# Nanobody contacts at a helix and loop of MutT

A protein surface that mixes charged side chains, exposed leucines and open backbone asks a binder to cover nonpolar atoms while replacing the water around polar ones. A helix and its neighboring loop posed this problem in the DNA mismatch repair protein MutT from Chloroflexota.

Target sequence: MAKKSQNNFCSKCGYKLESIHNTQTSEFNCKKCNSTFYLDPKVAAVVIVKKQDKILLVKRSIEPHLGKWSLLSGYVNRGEKVEEAAIREVKEEVHIDVSITELQGVYSGLSPVVIVVFHAVHNSGELSISNEVSDFKWVKNEEIPELPFIYDQEIIKDYLLRIQNN

Starting nanobody: QVQLVESGGGLVQSGDSLRLSCTASGRIENFLYVGWYRQAPGKRRELVADITRDGRIKYADSVKGRFTISRDNTKDTVYLQMNSLKPEDTAVYYCNALKKGRYKLYWGKGTQVTVSS

The predicted pose of the binder on its target:
């Protein structure tokens, strides 16, 4: 997932705004036109693509965390089902078709992004890089490296607990 | 090779308290999560409580207000204070930890807690 510039412009009048980062609900006023705007949380799908005792990691070629290994992920579009976003992002980033097998859970409260985590299995297609992915690898469950996003440690903990219980 | 050793289990009556301890053979601050799971006969292992390296705590709904998790980094130990015990708390309690660096789960051997009515 890429993070855009922190600078914002009023959608009513185009005046440049400074971010207001203080509160449970992010809001700001345009001091030129006195409009009040609310910052909605973003929703992202994260996909654990499984193959036997391994999961798929990708090397990021975009910010944030350029050059780090991560799980496949992307924002959910307005009007898009979250499981369809998961499938689409896998197709866009590494060009394979997957089937969702399970919802692992929802992770929130530590960032402005709400994370929905799915498990998936490979159906068809061959892995290849994209504009967002510079490399990929299948990693054994015992060898998953530390991943860069704030929710990743909880996501991987929950994943490992699930596969050990089954 | 990290080992997690639980202690403090036993047989108690409904309403009693117990304190479980989990001592790590390595530095407990090297773990992203340390906590307690339990498994009753015929049931799946479930979270009881965990505590993150930065101090965030999570409890199962069934134990909130009765159980308290805490950590002592100088003794490399995590505690579970269990108050107002009920027969449905009967289970084997396992210490669990997720190591930083390479995500690896470690489990203790478990300690039995039995609560009689």
């Amino acid at each position: 997932m890429a993070k855009k510039s922190q600078n914002n412009f009023c959608s009513k009048c185009g005046y440049k705004l400074e971010s207001i980062h203080n509160t449970q609900t992010s809001e700001f006023n345009c001091k030129k036109c006195n409009s009040t705007f609310y910052l909605d949380p973003k929703v992202a799908a994260v996909v654990i693509v499984k193959k036997q005792d391994k999961i798929l990691l990708v090397k990021r070629s975009i910010e944030p965390h350029l050059g780090k290994w991560s799980l496949l992920s992307g924002y959910v579009n307005r009007g898009e089902k979250v499981e369809e976003a998961a499938i689409r992002e896998v197709k866009e980033e590494v060009h394979i078709d997957v089937s969702i097998t399970e919802l692992q859970g929802v992770y929130s409260g530590l960032s402005p992004v709400v994370i929905v985590v799915f498990h998936a299995v490979h159906n068809s297609g061959e892995l290849s890089i994209s504009n967002e992915v510079s490399d990929f690898k299948w990693v054994k469950n015992e060898e998953i490296p530390e991943l860069p996003f704030i929710y990743d440690q909880e996501i991987i903990k929950d994943y490992l607990l699930r596969i050990q219980n089954n | 090779q990290v080992q997690l050793v639980e202690s403090g289990g036993g047989l108690v009556q409904s309403g009693d308290s117990l304190r479980l301890s989990c001592t790590a053979s390595g530095r407990i601050e090297n773990f992203l999560y340390v906590g307690w799971y339990r498994q009753a006969p015929g049931k799946r292992r479930e979270l009881v409580a965990d505590i993150t390296r930065d101090g965030r705590i999570k409890y199962a709904d069934s134990v909130k207000g009765r159980f308290t998790i805490s950590r002592d980094n100088t003794k490399d130990t995590v505690y579970l204070q269990m108050n107002s015990l009920k027969p449905e708390d009967t289970a084997v309690y396992y210490c669990n930890a997720l190591k930083k660096g390479r995500y690896k789960l470690y489990w203790g051997k478990g300690t039995q807690v039995t609560v009689s009515s």

All structures and effects on binding described here were computed, not measured. Residues were numbered sequentially along each chain, without an antibody numbering scheme. Each variant was made from, and compared with, the best design so far, termed the template.

## CDR3 beside the target loop

Gly101→Ala/Arg102→Lys was computed to be unfavorable and was dropped. In the template, Gly101 shared a backbone hydrogen bond with target Glu146, and Arg102 bonded to the backbone of target Glu143. The variant could not be placed reliably. An added methyl may have strained the loop, or lysine may have replaced arginine poorly.

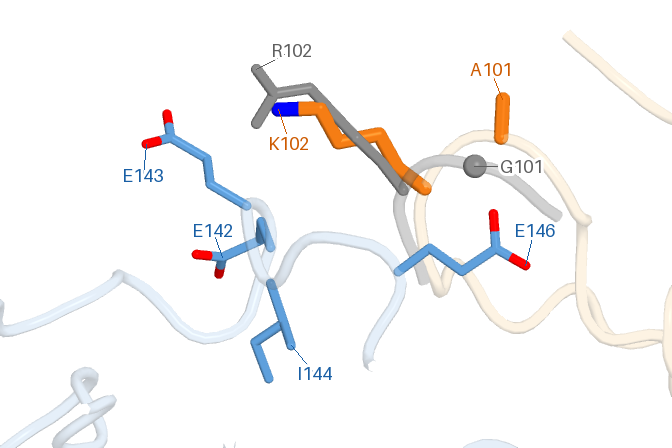
Gly101→Ala/Arg102→Lys near target Glu143 and Glu146, with old side chains gray, new ones orange and target residues blue. Dashes in these pictures mark polar contacts in a single prediction; only those that persist from model to model count as bonds in the text.

Lys100→Gly strengthened predicted binding and entered the template. Both residues only grazed target Glu146, so contacts did not explain the gain. Glycine may have allowed a backbone shape that suited its CDR3 neighbors.

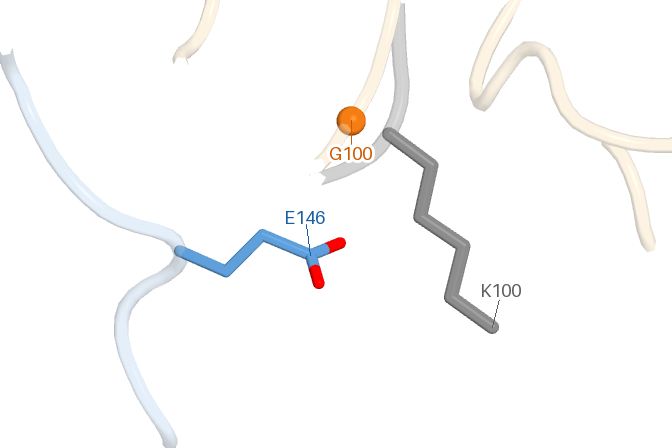
Lys100→Gly beside target Glu146.

## The polar face of the target helix

Tyr33→Phe/Leu98→Phe was expected to help and was kept. In CDR1, Phe33 lay against target Gln153, Glu154 and Lys157, as tyrosine had. In CDR3, Phe98 retained leucine's contact with target Lys157 and also reached Gln153 and Ile156. Broader coverage by the ring was a plausible cause, although neither mutation was tested alone.

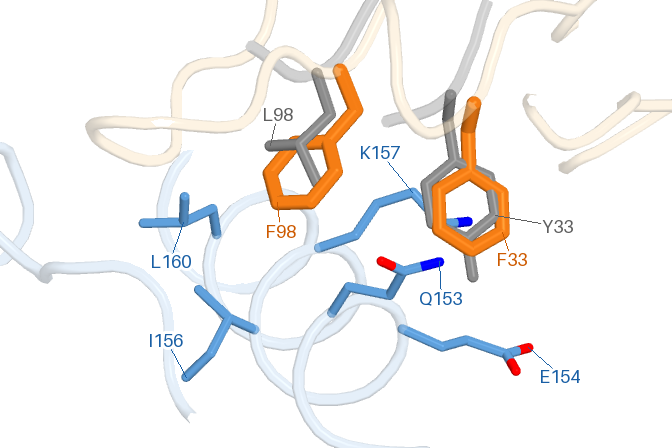
Tyr33→Phe/Leu98→Phe with target Gln153, Glu154, Ile156 and Lys157.

Asn30→Asp/Phe33→Ser/Thr52→Ser/Lys104→Arg was computed to be favorable and became the template. Ser33 traded ring packing for a hydrogen bond to target Lys157, whose charged amine suits a hydroxyl partner. Binder positions 30 and 52 still made no lasting contact, and Arg104 only brushed target Glu142 and Leu160. The new bond may have helped offset lost contacts between Arg56 and target Leu110, and between Phe98 and target Ile156.

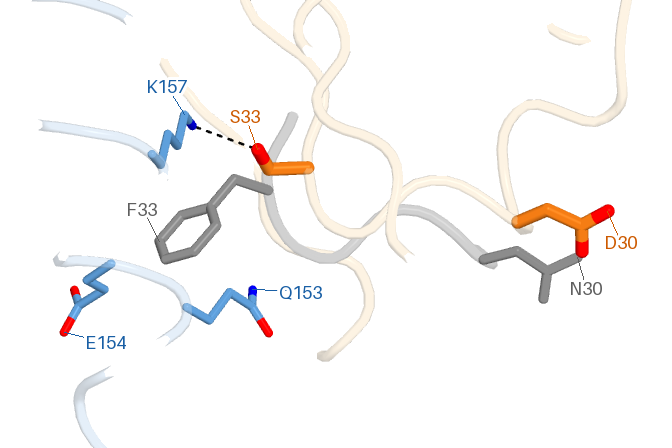
Phe33→Ser and Asn30→Asp with target Gln153, Glu154 and Lys157.

Arg56→Glu, in CDR2, left predicted binding about the same and was not adopted. Arginine had formed a salt bridge with target Glu154, whereas glutamate found no stable partner. The bridge apparently contributed little, as is common for ion pairs exposed to water.

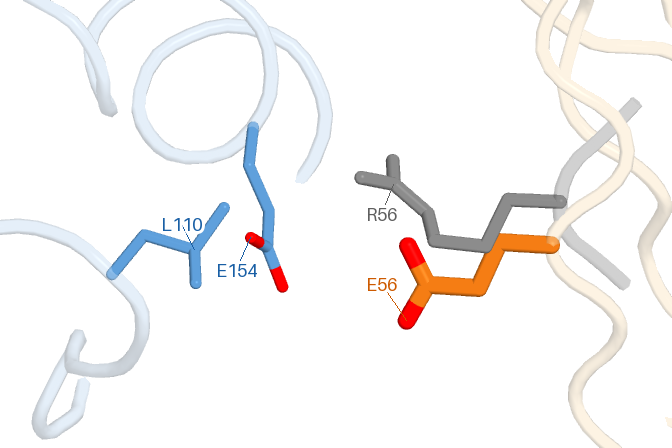
Arg56→Glu with target Leu110 and Glu154.

## The CDR3 tip and its surroundings

With Arg56→Lys/Gly101→Tyr/Tyr103→Asn, predicted binding was far weaker, and the template stood. Tyr103 had paired with the backbone of target Ile144, hydrogen-bonded to that of Leu147, and rested against both loop and helix. No dependable complex emerged for the variant. Losing this ring, or crowding target Glu146 with a new one, seemed more likely to matter than the conservative change at position 56.

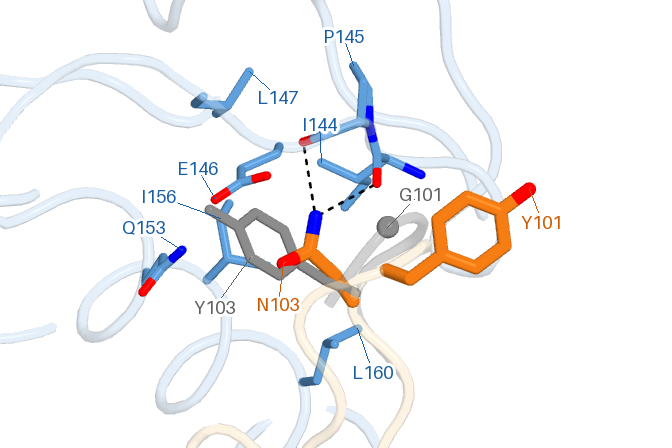
Tyr103→Asn and Gly101→Tyr with target Ile144 to Leu147, Gln153 and Ile156.

Lys58→Arg/Arg102→Phe was computed to be roughly neutral and was set aside. Lys58 in CDR2 had no persistent contact in this template, while Arg58 formed a salt bridge with target Glu154 but approached the like-charged Lys157. Phe102 kept contact with target Glu143 and added Pro145. Attraction and repulsion may have canceled, and extra packing by binder Arg56 and Leu105 brought no evident net gain.

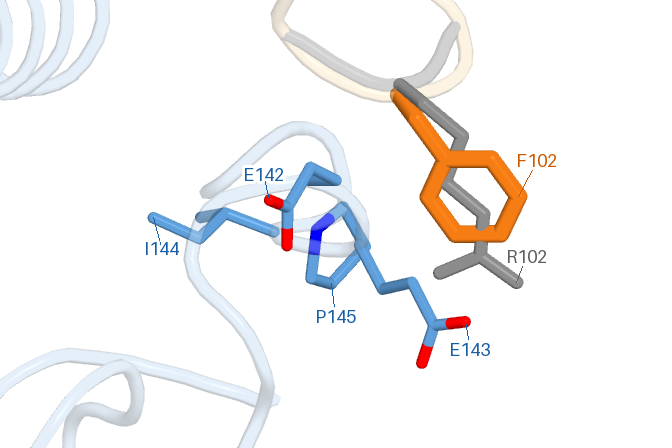
Arg102→Phe with target Glu142 to Pro145.

Phe31→Leu/Arg56→Glu/Arg102→Asn gave stronger predicted binding and was carried forward. Asn102 nestled against target Glu143 and Ile144, where arginine had met only Glu143. Binder position 31 stayed off the interface, and Glu56 again gave up the bridge to target Glu154. Since that mutation alone had been neutral, a closer fit of the short amide was the likeliest explanation, though an indirect effect of Leu31 remained possible.

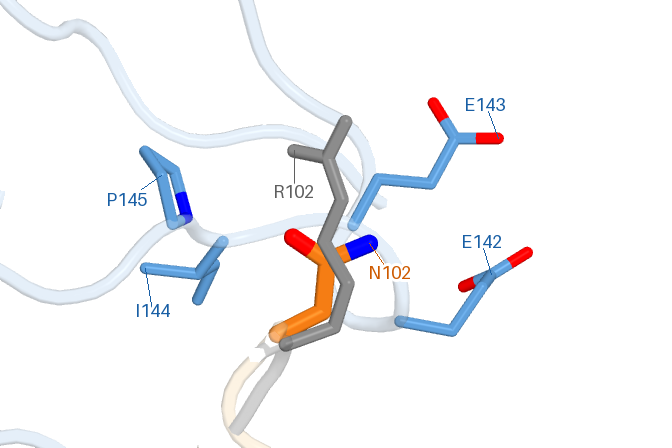
Arg102→Asn with target Glu142 to Pro145.

Phe98→Leu/Asn102→Arg was expected to hurt considerably and was rejected. Leu98 still touched target Gln153 and Lys157, but Arg102 lost target Ile144, and framework Arg45 lost its backbone hydrogen bond to target Asn165. New contacts from binder Leu32, Arg104 and Leu105 did not compensate. Leucine may have covered the helix less fully, but the contacts did not account for so large an effect.

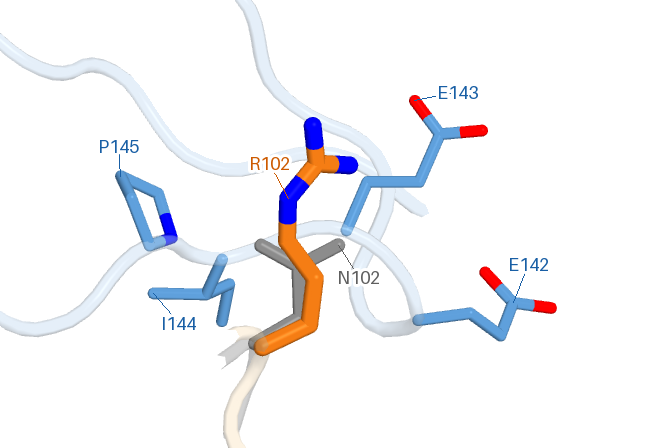
Asn102→Arg with target Glu142 to Pro145.

Asn102→Leu/Tyr103→Val weakened predicted binding and was not kept. Leu102 met target Glu143 and Pro145 instead of Glu143 and Ile144. Val103 preserved the backbone pairing with target Ile144 but no longer reached Pro145, Gln153 or Ile156. Gly101 gained a backbone pairing with target Glu146, while the Arg45 bond disappeared. Backbone bonds therefore seemed unable to replace a side chain spanning loop and helix.

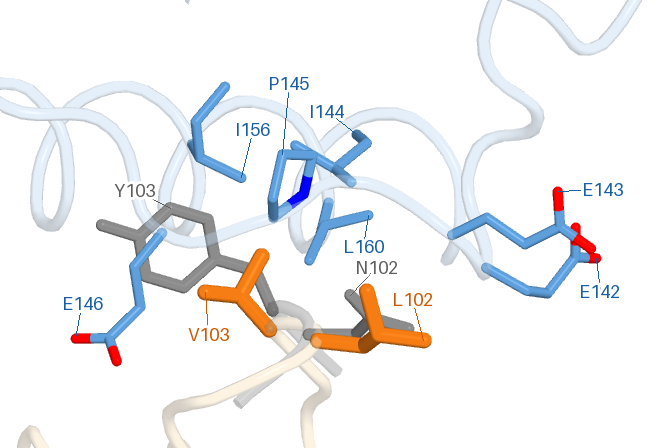
Asn102→Leu/Tyr103→Val with target Glu142 to Glu146 and Ile156.

Val34→Ile/Gly100→Ser/Asn102→Arg was computed to be unfavorable, leaving the template unchanged. Binder position 34 made no sustained contact, and Ser100, like glycine, only skimmed target Glu146. Arg102 again lacked contact with target Ile144, although Arg104 gained a bond to the backbone of target Glu142. Either the lost packing or reduced backbone freedom at position 100 could have been responsible.

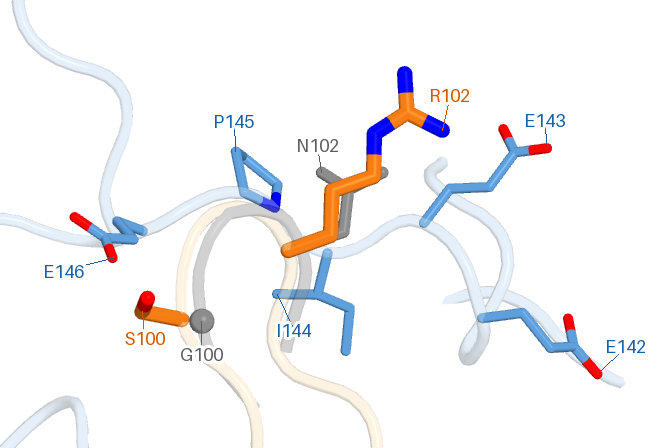
Gly100→Ser and Asn102→Arg with target Glu142 to Glu146.

For Val34→Ile/Glu56→Arg/Gly100→Ser/Asn102→Arg, predicted binding was also weaker than for the template, which was retained. The restored Arg56 did not recover its salt bridge, and the other contacts changed as in the preceding variant. A positive charge at position 56 thus failed to rescue the combination.

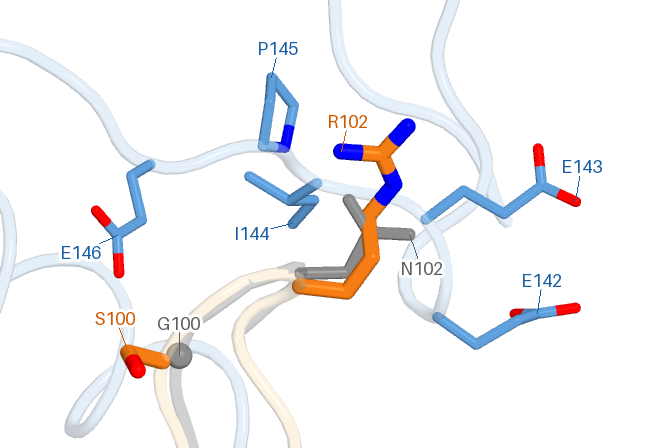
Gly100→Ser and Asn102→Arg in the variant carrying Glu56→Arg, with target Glu142 to Glu146.

## Around target Lys157

Ser33→Trp/Phe98→His was computed to be strongly unfavorable and was discarded. Ser33 had hydrogen-bonded to target Lys157, while Phe98 lay against that lysine and Gln153. The variant's placement was too uncertain to assign contacts. Tyrosine and phenylalanine had both fitted at position 33, so the greater bulk of tryptophan, or the polarity of histidine, was a more plausible cause than aromatic character itself.

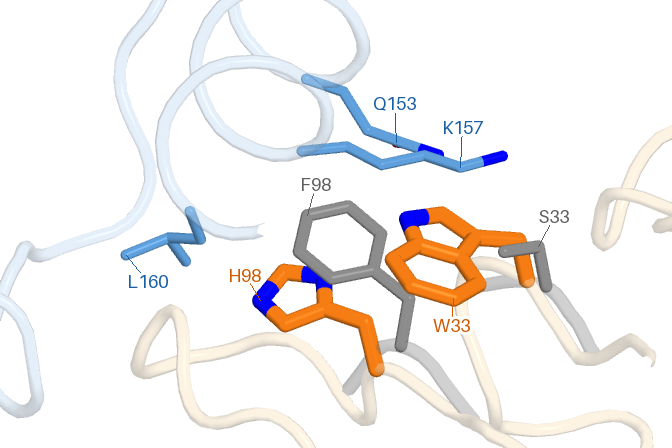
Ser33→Trp/Phe98→His with target Gln153, Lys157 and Leu160.

Asp50→Arg/Asn96→Tyr/Gly100→Tyr made predicted binding much weaker and was not retained. Asp50 in CDR2 had formed a salt bridge with target Lys157, whereas Asn96 and Gly100 had made little or no contact. No convincing binding geometry was found. Arginine probably repelled the lysine, although either tyrosine could also have distorted CDR3.

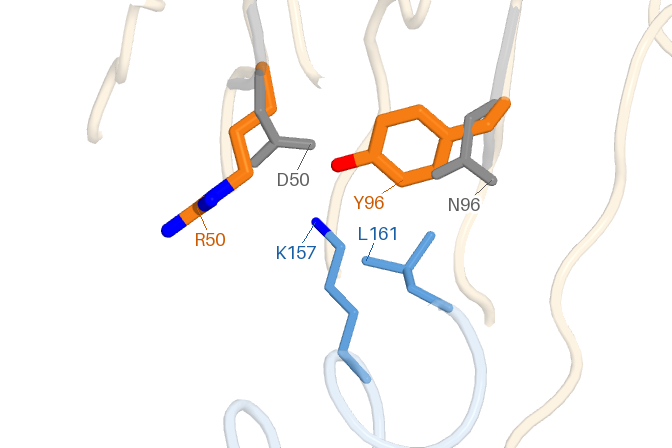
Asp50→Arg and Asn96→Tyr, laid onto the template's pose, with target Lys157 and Leu161.

## Between loop and helix

Leu32→Ser/Gly101→Asn/Tyr103→Met was expected to hurt and was not adopted. Ser32 replaced packing against target Gln153 with a hydrogen bond. Asn101 lost glycine's backbone bond to target Glu146, and Met103 touched both loop and helix but lost the backbone pairing with target Ile144. Binder Asn102 also came away from target Glu143 and Ile144. Broad side-chain contact apparently did not make up for a poorly aligned backbone.

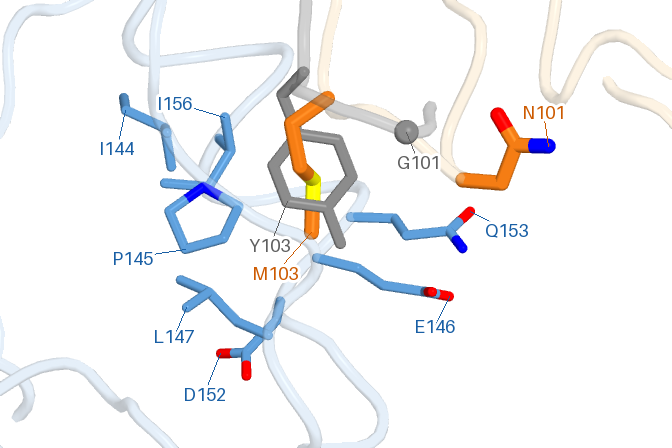
Gly101→Asn and Tyr103→Met with target Ile144 to Leu147, Asp152, Gln153 and Ile156.

## The whole interface

The best design carried Asn30→Asp/Phe31→Leu/Tyr33→Ser/Thr52→Ser/Arg56→Glu/Leu98→Phe/Lys100→Gly/Arg102→Asn/Lys104→Arg. Its predicted binding was far stronger than that of the starting nanobody, and its interface was modeled with confidence.

Final sequence: QVQLVESGGGLVQSGDSLRLSCTASGRIEDLLSVGWYRQAPGKRRELVADISRDGEIKYADSVKGRFTISRDNTKDTVYLQMNSLKPEDTAVYYCNAFKGGNYRLYWGKGTQVTVSS

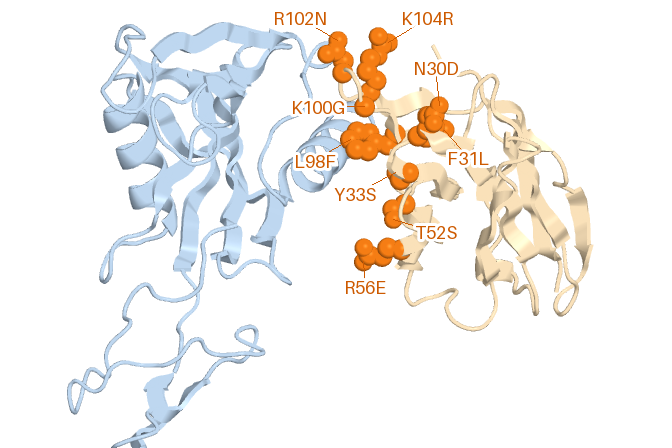
The final complex, with the target pale blue, the binder pale orange and side chains that differ from the start as orange spheres.

Along the target loop, the predictions favored a CDR3 with glycine at 100 and 101, a compact asparagine at 102, and a tyrosine at 103 that paired with the backbone of target Ile144 while reaching the helix. Around target Lys157, they favored a small hydroxyl at binder position 33, an acid at 50 and a nonpolar ring at 98. Only the benefit of Gly100 was isolated, and the other preferences were inferred from combined mutations.

Binder Leu32 and Lys58 engaged target Gln153 and Glu154, respectively. Binder Tyr37, Leu105 and Trp107 covered the patch formed by target Leu160, Leu161 and Gln164 but were never varied, and charge at binder position 56 mattered little. The predictions disfavored combinations that enlarged either glycine, removed the ring at 98 or 103, returned arginine to 102, or placed tryptophan at 33 or a positive charge at 50.